# Fitting a nanobody to a DUF2922 protein

Our nanobody covers a patch made of an exposed strand, part of a helix and the loop that follows it. Hydrophobic side chains gather there, and stretches of backbone lie open for hydrogen bonding. The patch belongs to our target, a DUF2922 domain-containing protein from Bacillaceae.

Target sequence: MENVLELYFLTEEGKTAKLSIDNPKMPVDQEAVRQAMDIIIESKVFLTKSGFYVSKEEAQLVETAKTEYSFM

Starting nanobody: QVQLVESGGGLVQPGGSLRLSCAASGFSDGAFSSNYLGWFRQAPGQGLEAVAAIDSDGSSTYYADSVKGRFTISRDNSKNTLYLQMNSLRAEDTAVYYCAAQLLDEDDDDVSKLYWGQGTLVTVSS

A model of the two together, with the target as the first chain:
């Protein structure tokens, strides 16, 4: 099972930007995610083409299960 | 494939110094020098805190108010390494320190991926 935590922010230019983290620490704590997103916004250390992140839109945990079928 | 590995943590007395390193591997050639890099920390029972950050060429830096004047962030793009020099350490600096890197997507400028290290423990105690 592969997990990706996708964080969605509004940028200075008013666009939605995605910041993703592969294989986040499980289980995902909603309050910890909220605080991390706030820190990313406040620190202004990360930049997109549309400017700095200015507000939180949502966070999604994407779980992917893959089953391989082999054909010989 | 991309890895960030922190080192340099340990036990130190108040007033002491430590230098943390973050070695990056698995980036394509040149990709490390295009990344925004930072140090974050999490003290026992506390939330995550941004400590310091540095832009791709080192021309712009950020420091949390709690560490200004005591901590210095730097990077060496020829060695794919990020540093944090921590001086005048205090008990409240005790935390697990994480290196982080933001890599912007080549095809979508509003998409990026954040990489984390496993963390290195710094304990400041007498």
């Amino acid at each position: 099972m592969e997990n990706v935590l996708e964080l969605y922010f509004l940028t200075e230019e008013g666009k939605t930007a995605k910041l993703s983290i592969d294989n986040p620490k499980m289980p995902v704590d909603q309050e910890a995610v909220r605080q991390a997103m706030d820190i990313i916004i406040e620190s202004k250390v990360f930049l997109t083409k549309s400017g700095f992140y200015v507000s939180k839109e949502e966070a999604q945990l994407v779980e992917t299960a893959k089953t391989e079928y082999s054909f010989m | 494939q991309v890895q960030l590995v922190e080192s340099g943590g340990g036990l130190v007395q108040p007033g002491g110094s430590l230098r943390l390193s973050c070695a990056a591997s698995g980036f394509s050639d040149g990709a490390f020098s295009s990344n925004y890099l930072g140090w974050f920390r999490q003290a026992p029972g506390q939330g995550l805190e941004a400590v310091a950050a540095i832009d791709s060429d080192g021309s712009s830096t950020y420091y949390a108010d709690s560490v200004k004047g005591r901590f210095t962030i730097s990077r060496d793009n020829s060695k794919n390494t990020l540093y944090l020099q921590m001086n005048s350490l205090r008990a409240e600096d005790t935390a697990v320190y994480y290196c982080a890197a933001q890599l912007l997507d080549e095809d979508d400028d509003d998409v990026s991926k954040l990489y984390w290290g496993q963390g290195t423990l710094v304990t400041v105690s007498s």

Every structure and binding change here comes from a computational model, and none is measured. Numbering is sequential along each chain, with no antibody scheme applied.

At the start, the binder's CDR3 pairs with the target strand at K18 and S20, while its framework residue F40 rests against target I39 and F46. CDR1 and CDR2 meet the target between S43 and L47. We build each candidate on the best design so far, the incumbent, and keep its mutations only if it comes out ahead.

## 1. Y36S

We begin in CDR1 with Y36S, and predicted binding is unchanged. The tyrosine lies against target L47, whereas serine touches V45 and F46 and hydrogen-bonds to the V45 backbone. Other contacts shift, and binder Q102 loses its bond to the L47 backbone. Gains and losses seem to cancel, so the starting design stays.

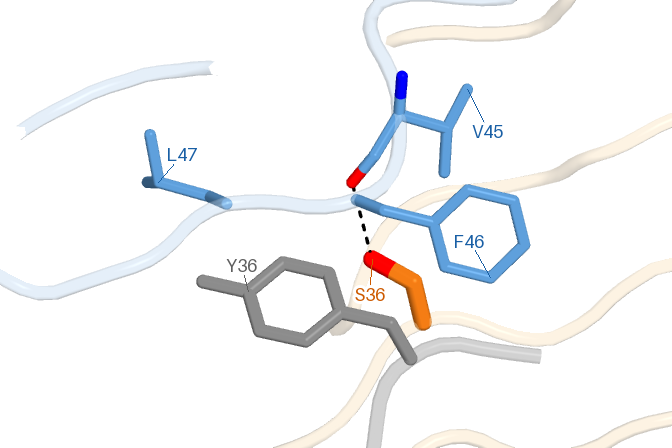
Y36S beside target V45, F46 and L47, with the old side chain gray, the new one orange and target residues blue. In every panel, a dashed line is a polar contact in that particular model; only those that persist from model to model count as bonds in the text.

## 2. L114W

In CDR3, L114W is predicted to destabilize the complex severely. Leucine sits among target L19, I21 and F46 while its backbone pairs with S20. With tryptophan, the model cannot place the binder reliably. The large ring may be a poor fit, but we have no new contacts to inspect.

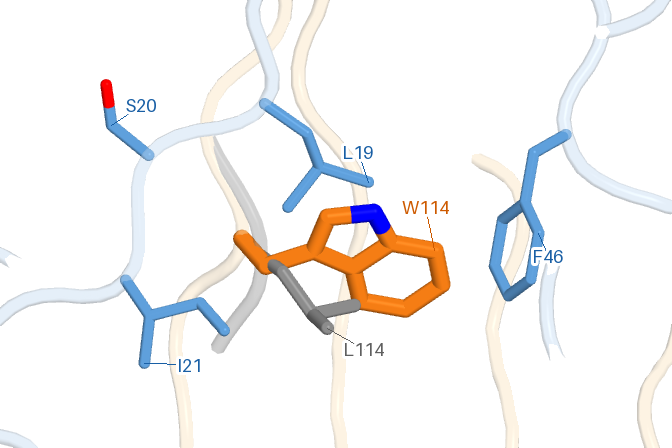
L114W with target L19, S20, I21 and F46.

## 3. Q102Y

Q102Y, also in CDR3, comes out behind in the prediction. Glutamine touches target F46 and hydrogen-bonds to Y53 and the L47 backbone. Tyrosine keeps F46 and Y53 and reaches L19, but gives up the backbone bond. Binder Y36 and D110 lose contacts too, suggesting that the ring disturbs more than it adds.

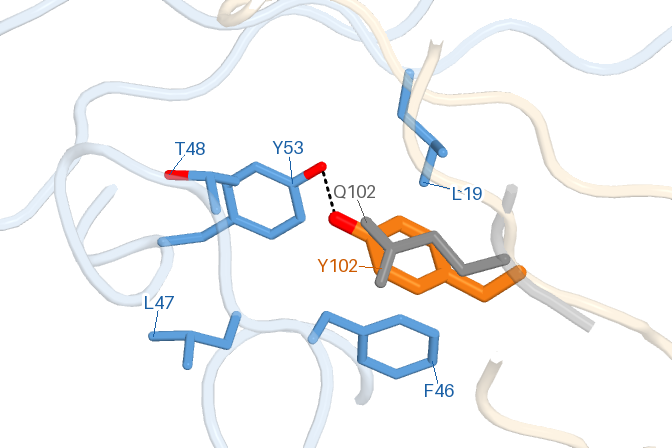
Q102Y among target L19, F46, L47 and Y53.

## 4. D110E

With D110E, predicted binding stays about level. Either acid at this CDR3 position touches target A17, hydrogen-bonds to S50 and pairs with the K18 backbone. The longer glutamate also reaches K15, to no evident benefit, so aspartate remains.

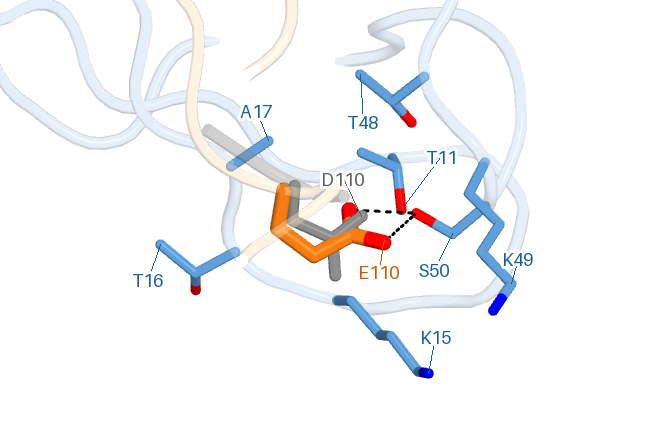
D110E near target K15, A17 and S50.

## 5. Y36A

Y36A is computed to be neutral. Alanine gives up the ring's contact with target L47 and only grazes V45, and binder Q102 again loses its bond to L47. The ring appears dispensable, and losing that bond probably cannot by itself explain the Q102Y result.

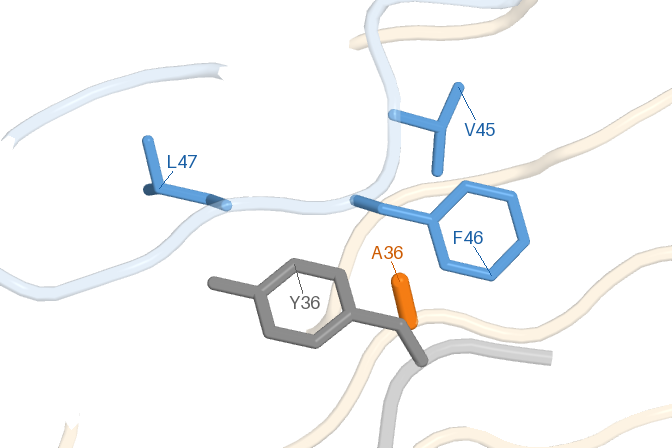
Y36A beside target V45, F46 and L47.

## 6. Y62D, L104F and L114I

Together, Y62D, L104F and L114I reduce predicted binding. Binder F104 gains contact with target L47 and T48, but D62 largely loses tyrosine's hold on S43 and V45. Isoleucine at 114, branched closer to the backbone than leucine, no longer reaches target I21, and binder S112 loses its bond to Y53. We cannot assign the cost to any one mutation.

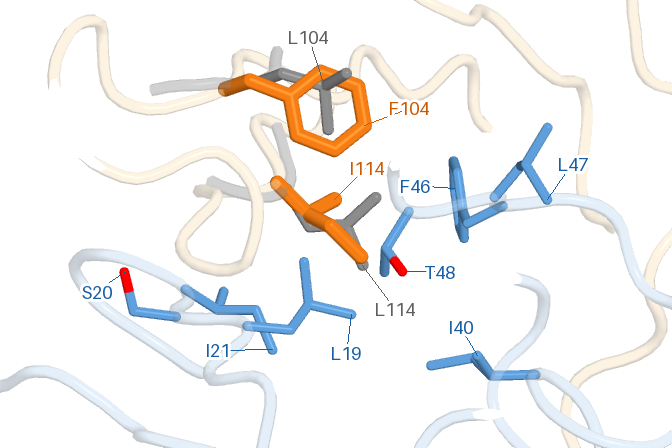
L114I and L104F with target L19, I21, F46, L47 and T48.

## 7. Y62R

In CDR2, Y62R improves predicted binding. Tyrosine leans on target S43 and V45, while arginine hydrogen-bonds to the backbone of K44 and V45, just past the helix. Its long side chain ends in hydrogen-bond donors, which plausibly suit exposed carbonyls there. Binder A50 also gains contact with S43. This candidate becomes the incumbent.

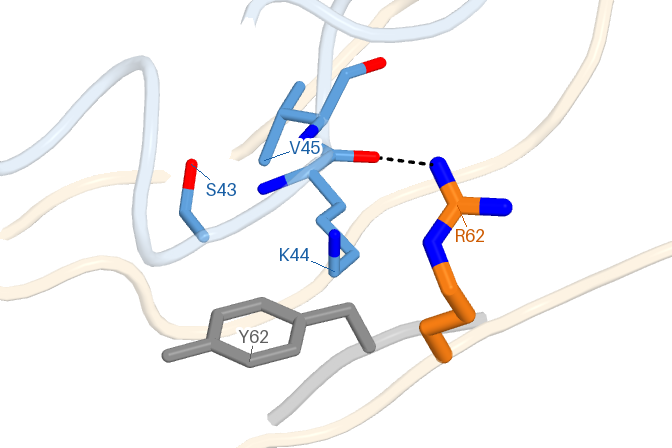
Y62R next to target S43, K44 and V45.

## 8. Y36F, Q102A and K113H

The predicted effect of Y36F, Q102A and K113H is negative. Binder F36 keeps target L47 and adds V45, but A102 cannot make glutamine's hydrogen bonds, and H113 trades a salt bridge with target D22 for contact with S20. Binder D110 swaps A17 and S50 for a salt bridge with K15. The lost polar contacts may matter, though none is tested separately here.

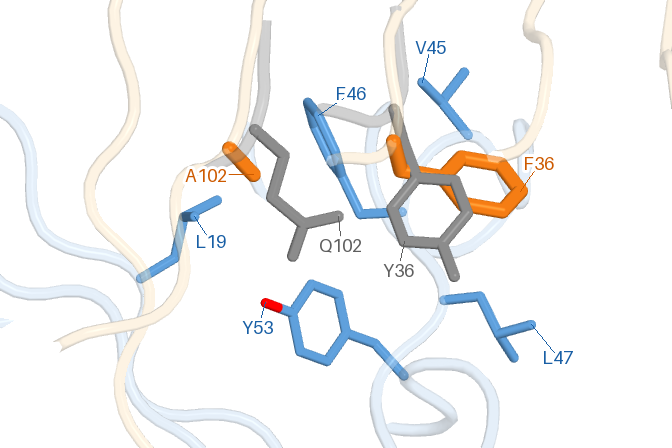
Q102A and Y36F with target V45, F46, L47 and Y53.

## 9. L114H

L114H falls far behind in the prediction. No trustworthy arrangement of the complex emerges. Leucine's neighbors, target L19, I21 and F46, are all hydrophobic, so a reasonable inference is that histidine's flat, polar ring matches neither their shape nor their chemistry.

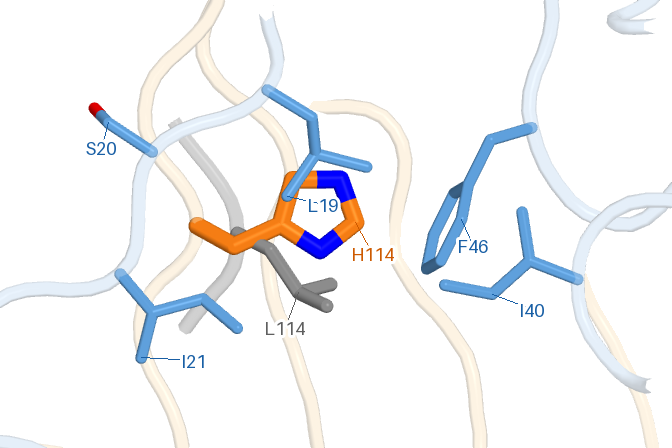
L114H with target L19, I21, I40 and F46.

## 10. D109G

D109G, in CDR3, is computed to be favorable. The incumbent's aspartate rests against target K49, while glycine forms a backbone-to-backbone hydrogen bond with it. Next door, binder D110 gains a bond to the target's S50 backbone. Glycine's flexibility may let the two loops settle together. We carry G109 forward alongside R62.

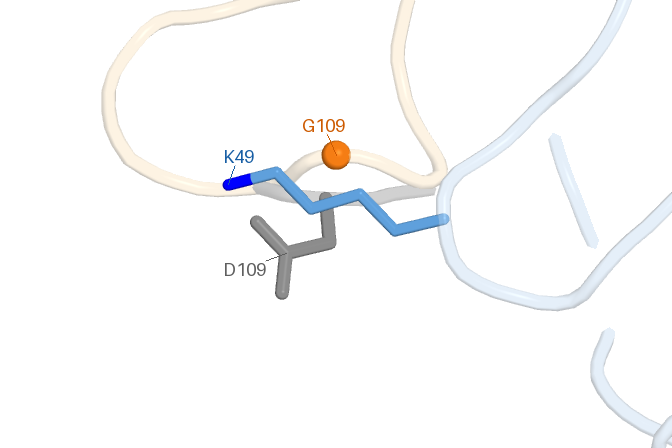
D109G beside target K49.

## 11. L37W, G38N and S112R

Predicted binding is sharply reduced by L37W, G38N and S112R. In the incumbent, binder L37 and G38 only brush target V45, while S112 pairs with K18 and S20 and bonds to Y53. The candidate yields no dependable complex. Each replacement is larger, so crowding is possible, but we cannot say where.

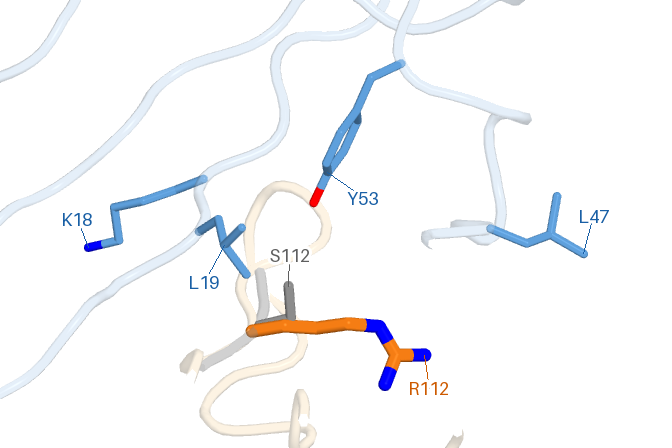
S112R with target K18, L19, L47 and Y53.

## 12. Y36V, Q102V and L114F

Combining Y36V, Q102V and L114F is computed to be highly unfavorable. Binder V36 loses target L47, V102 touches F46 without glutamine's hydrogen bonds, and S112 loses its bond to Y53. F114 keeps leucine's partners, though that need not mean an equally good fit. New contacts from binder W116 and G117 to target K25 do not make up the difference.

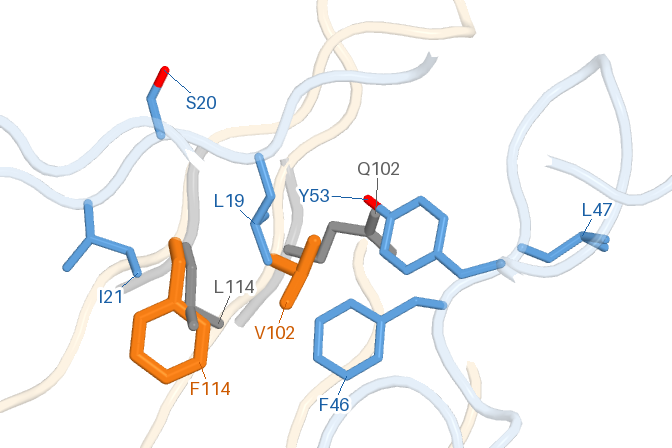
L114F and Q102V among target L19, I21, F46, L47 and Y53.

## 13. L114W

L114W returns, now alongside R62 and G109, and its predicted effect is strongly negative. This time we have a complex to examine: tryptophan keeps all of leucine's contacts and also reaches target I40. The contacts alone therefore do not explain the result. Perhaps the bulky ring fits only with strain.

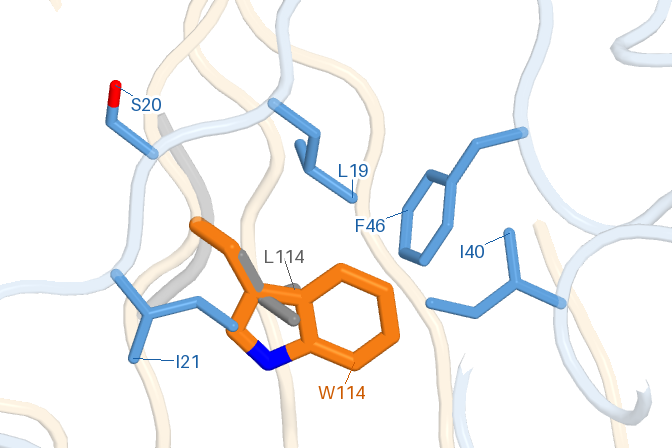
L114W among target L19, I21, I40 and F46.

## 14. S112G

S112G makes no appreciable difference to predicted binding. Glycine loses the hydrogen bond to target Y53 but preserves the pairing with K18 and S20. This position seems to work mainly through its backbone. The incumbent stands.

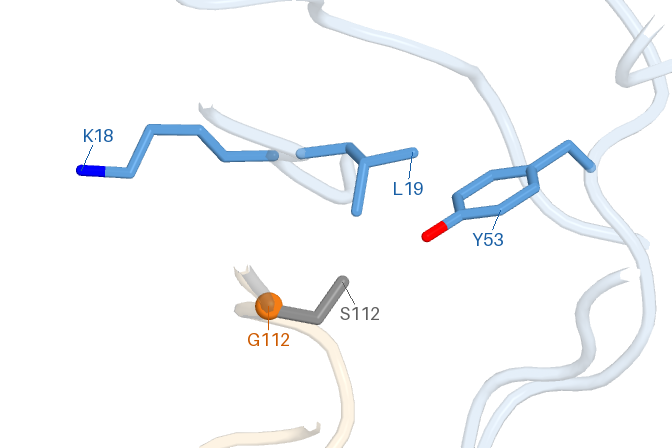
S112G near target K18, L19 and Y53.

## 15. R62N, D110I and V111L

The candidate with R62N, D110I and V111L comes out far behind in the prediction, and its placement on the target is uncertain. Asparagine may be too short to reach the target's K44 backbone, and isoleucine's side chain cannot reproduce aspartate's bonds to T48 and S50. Leucine at 111 adds bulk beside target K18. Any of these could contribute.

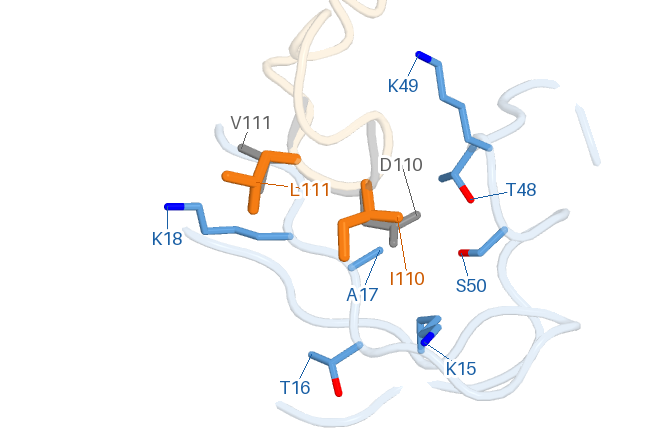
D110I and V111L with target A17, K18, T48 and S50.

## 16. Y36E, R62Y and G109W

Y36E, R62Y and G109W are predicted to destabilize the complex greatly. Binder Y62 and W109 still touch the target, but the hydrogen bonds to the K44 and K49 backbones disappear. E36 brings a charge near hydrophobic target V45, F46 and L47 while hardly engaging them. Removing both R62 and G109 probably accounts for some of the drop.

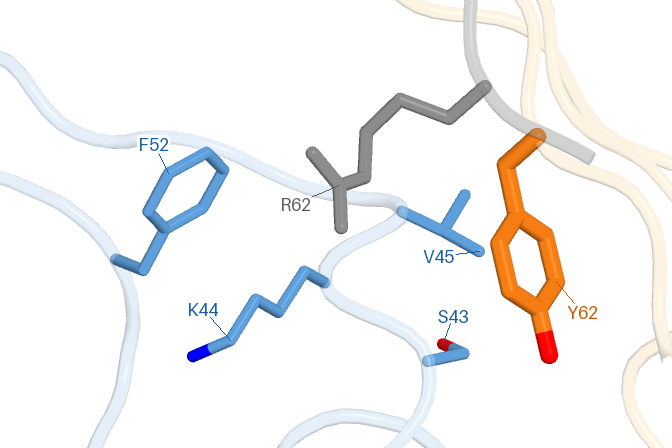
R62Y next to target S43, K44, V45 and F52.

## 17. S56A

S56A leaves predicted binding essentially unchanged. Neither serine nor alanine at this CDR2 position makes lasting contact with the target, so the interface has little to gain or lose. Serine stays.

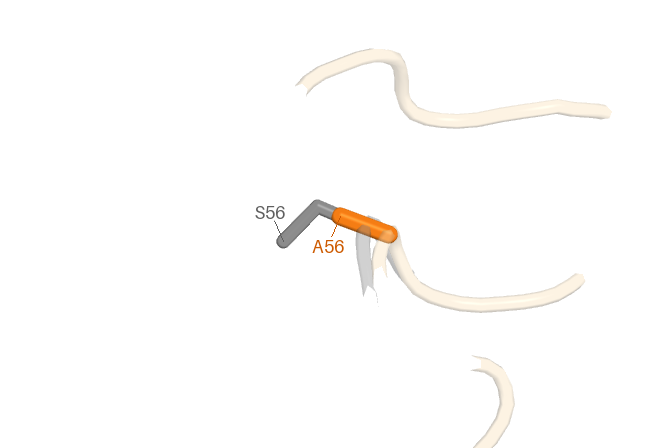
S56A, with no target residue close enough to draw.

## 18. R62Y, Q102R and S112G

R62Y, Q102R and S112G together are computed to be unfavorable. Binder R102 preserves glutamine's contacts and adds target L19, but F40 and L114 both lose target F46. Y62 gives up the K44 backbone bond, and G112 the bond to Y53. Since S112G alone is neutral and arginine outperforms tyrosine at 62, that reversal is a likely contributor. The role of Q102R remains open.

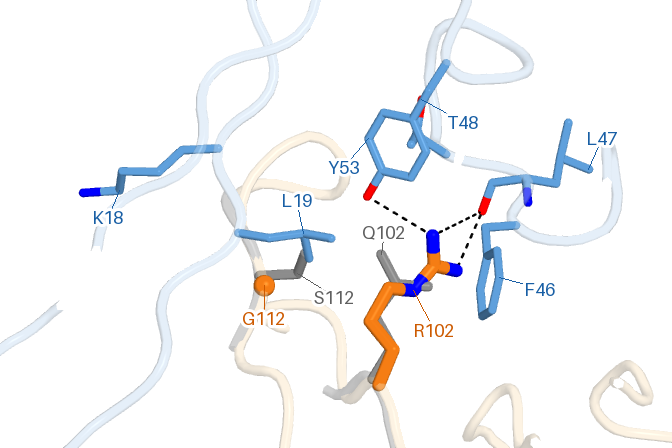
Q102R and S112G with target K18, L19, F46, L47 and Y53.

## 19. N35A, Y36S and S112G

N35A, Y36S and S112G come out ahead in the prediction. Binder position 35 has no persistent target contact before or after. S36 touches target F46 in place of L47, G112 keeps the strand pairing, and binder D110 gains contact with K49. These small shifts do not clearly explain the gain. Y36S and S112G are each neutral in earlier candidates, and N35A is never tested alone, so the credit belongs to the set, which enters the incumbent.

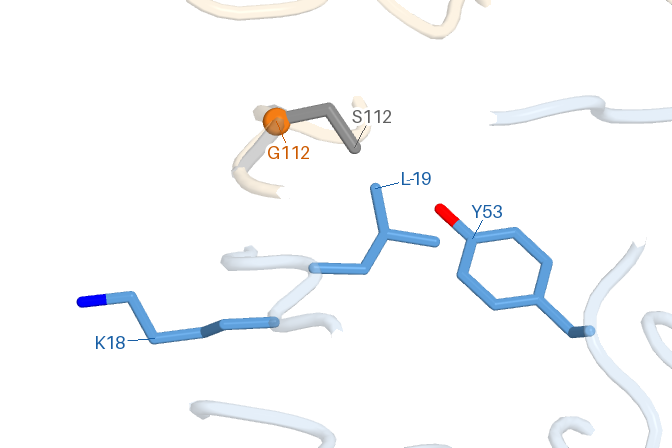
S112G beside target K18, L19 and Y53.

## What this target asks of a binder

The best design overall is candidate 19: QVQLVESGGGLVQPGGSLRLSCAASGFSDGAFSSASLGWFRQAPGQGLEAVAAIDSDGSSTRYADSVKGRFTISRDNSKNTLYLQMNSLRAEDTAVYYCAAQLLDEDDGDVGKLYWGQGTLVTVSS

It carries N35A, Y36S, Y62R, D109G and S112G. Its predicted binding is greatly improved over the start, and its interface is modelled with confidence.

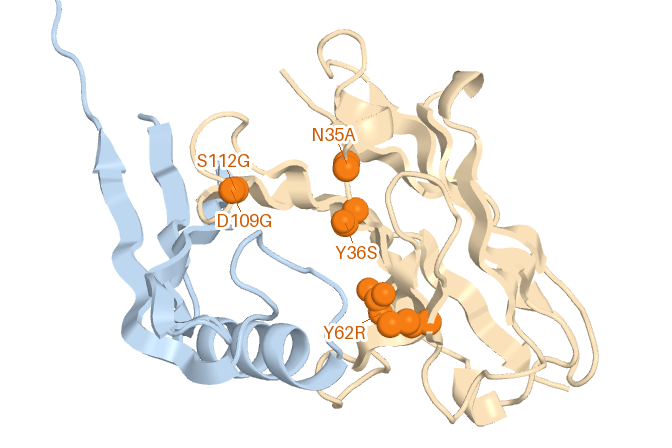
The whole final complex, with the target pale blue, the binder pale orange and side chains that differ from the start as orange spheres.

The predictions favor a binder that engages the target's backbone. CDR3 positions 110, 112 and 114 pair with the target strand at K18 and S20. Glycine at 109 bonds to the backbone of target K49, and a long donor, arginine at 62, reaches that of K44 and V45.

They also favor a closely fitted hydrophobic center, with binder L114 against target L19, I21 and F46, and binder F40 against I39, V45 and F46. Around it, the best design keeps glutamine at 102 for target L47 and Y53, an acid at 110 for T48 and S50, and lysine at 113 for D22. Support for that lysine comes only from a combined change, and F40 is never varied. Small residues suffice at binder positions 36 and 112.

What the predictions most clearly disfavor is tryptophan or histidine at 114, followed by tyrosine at 102. Every candidate that replaces L114 or Q102 falls behind, even when the new side chain touches more of the target.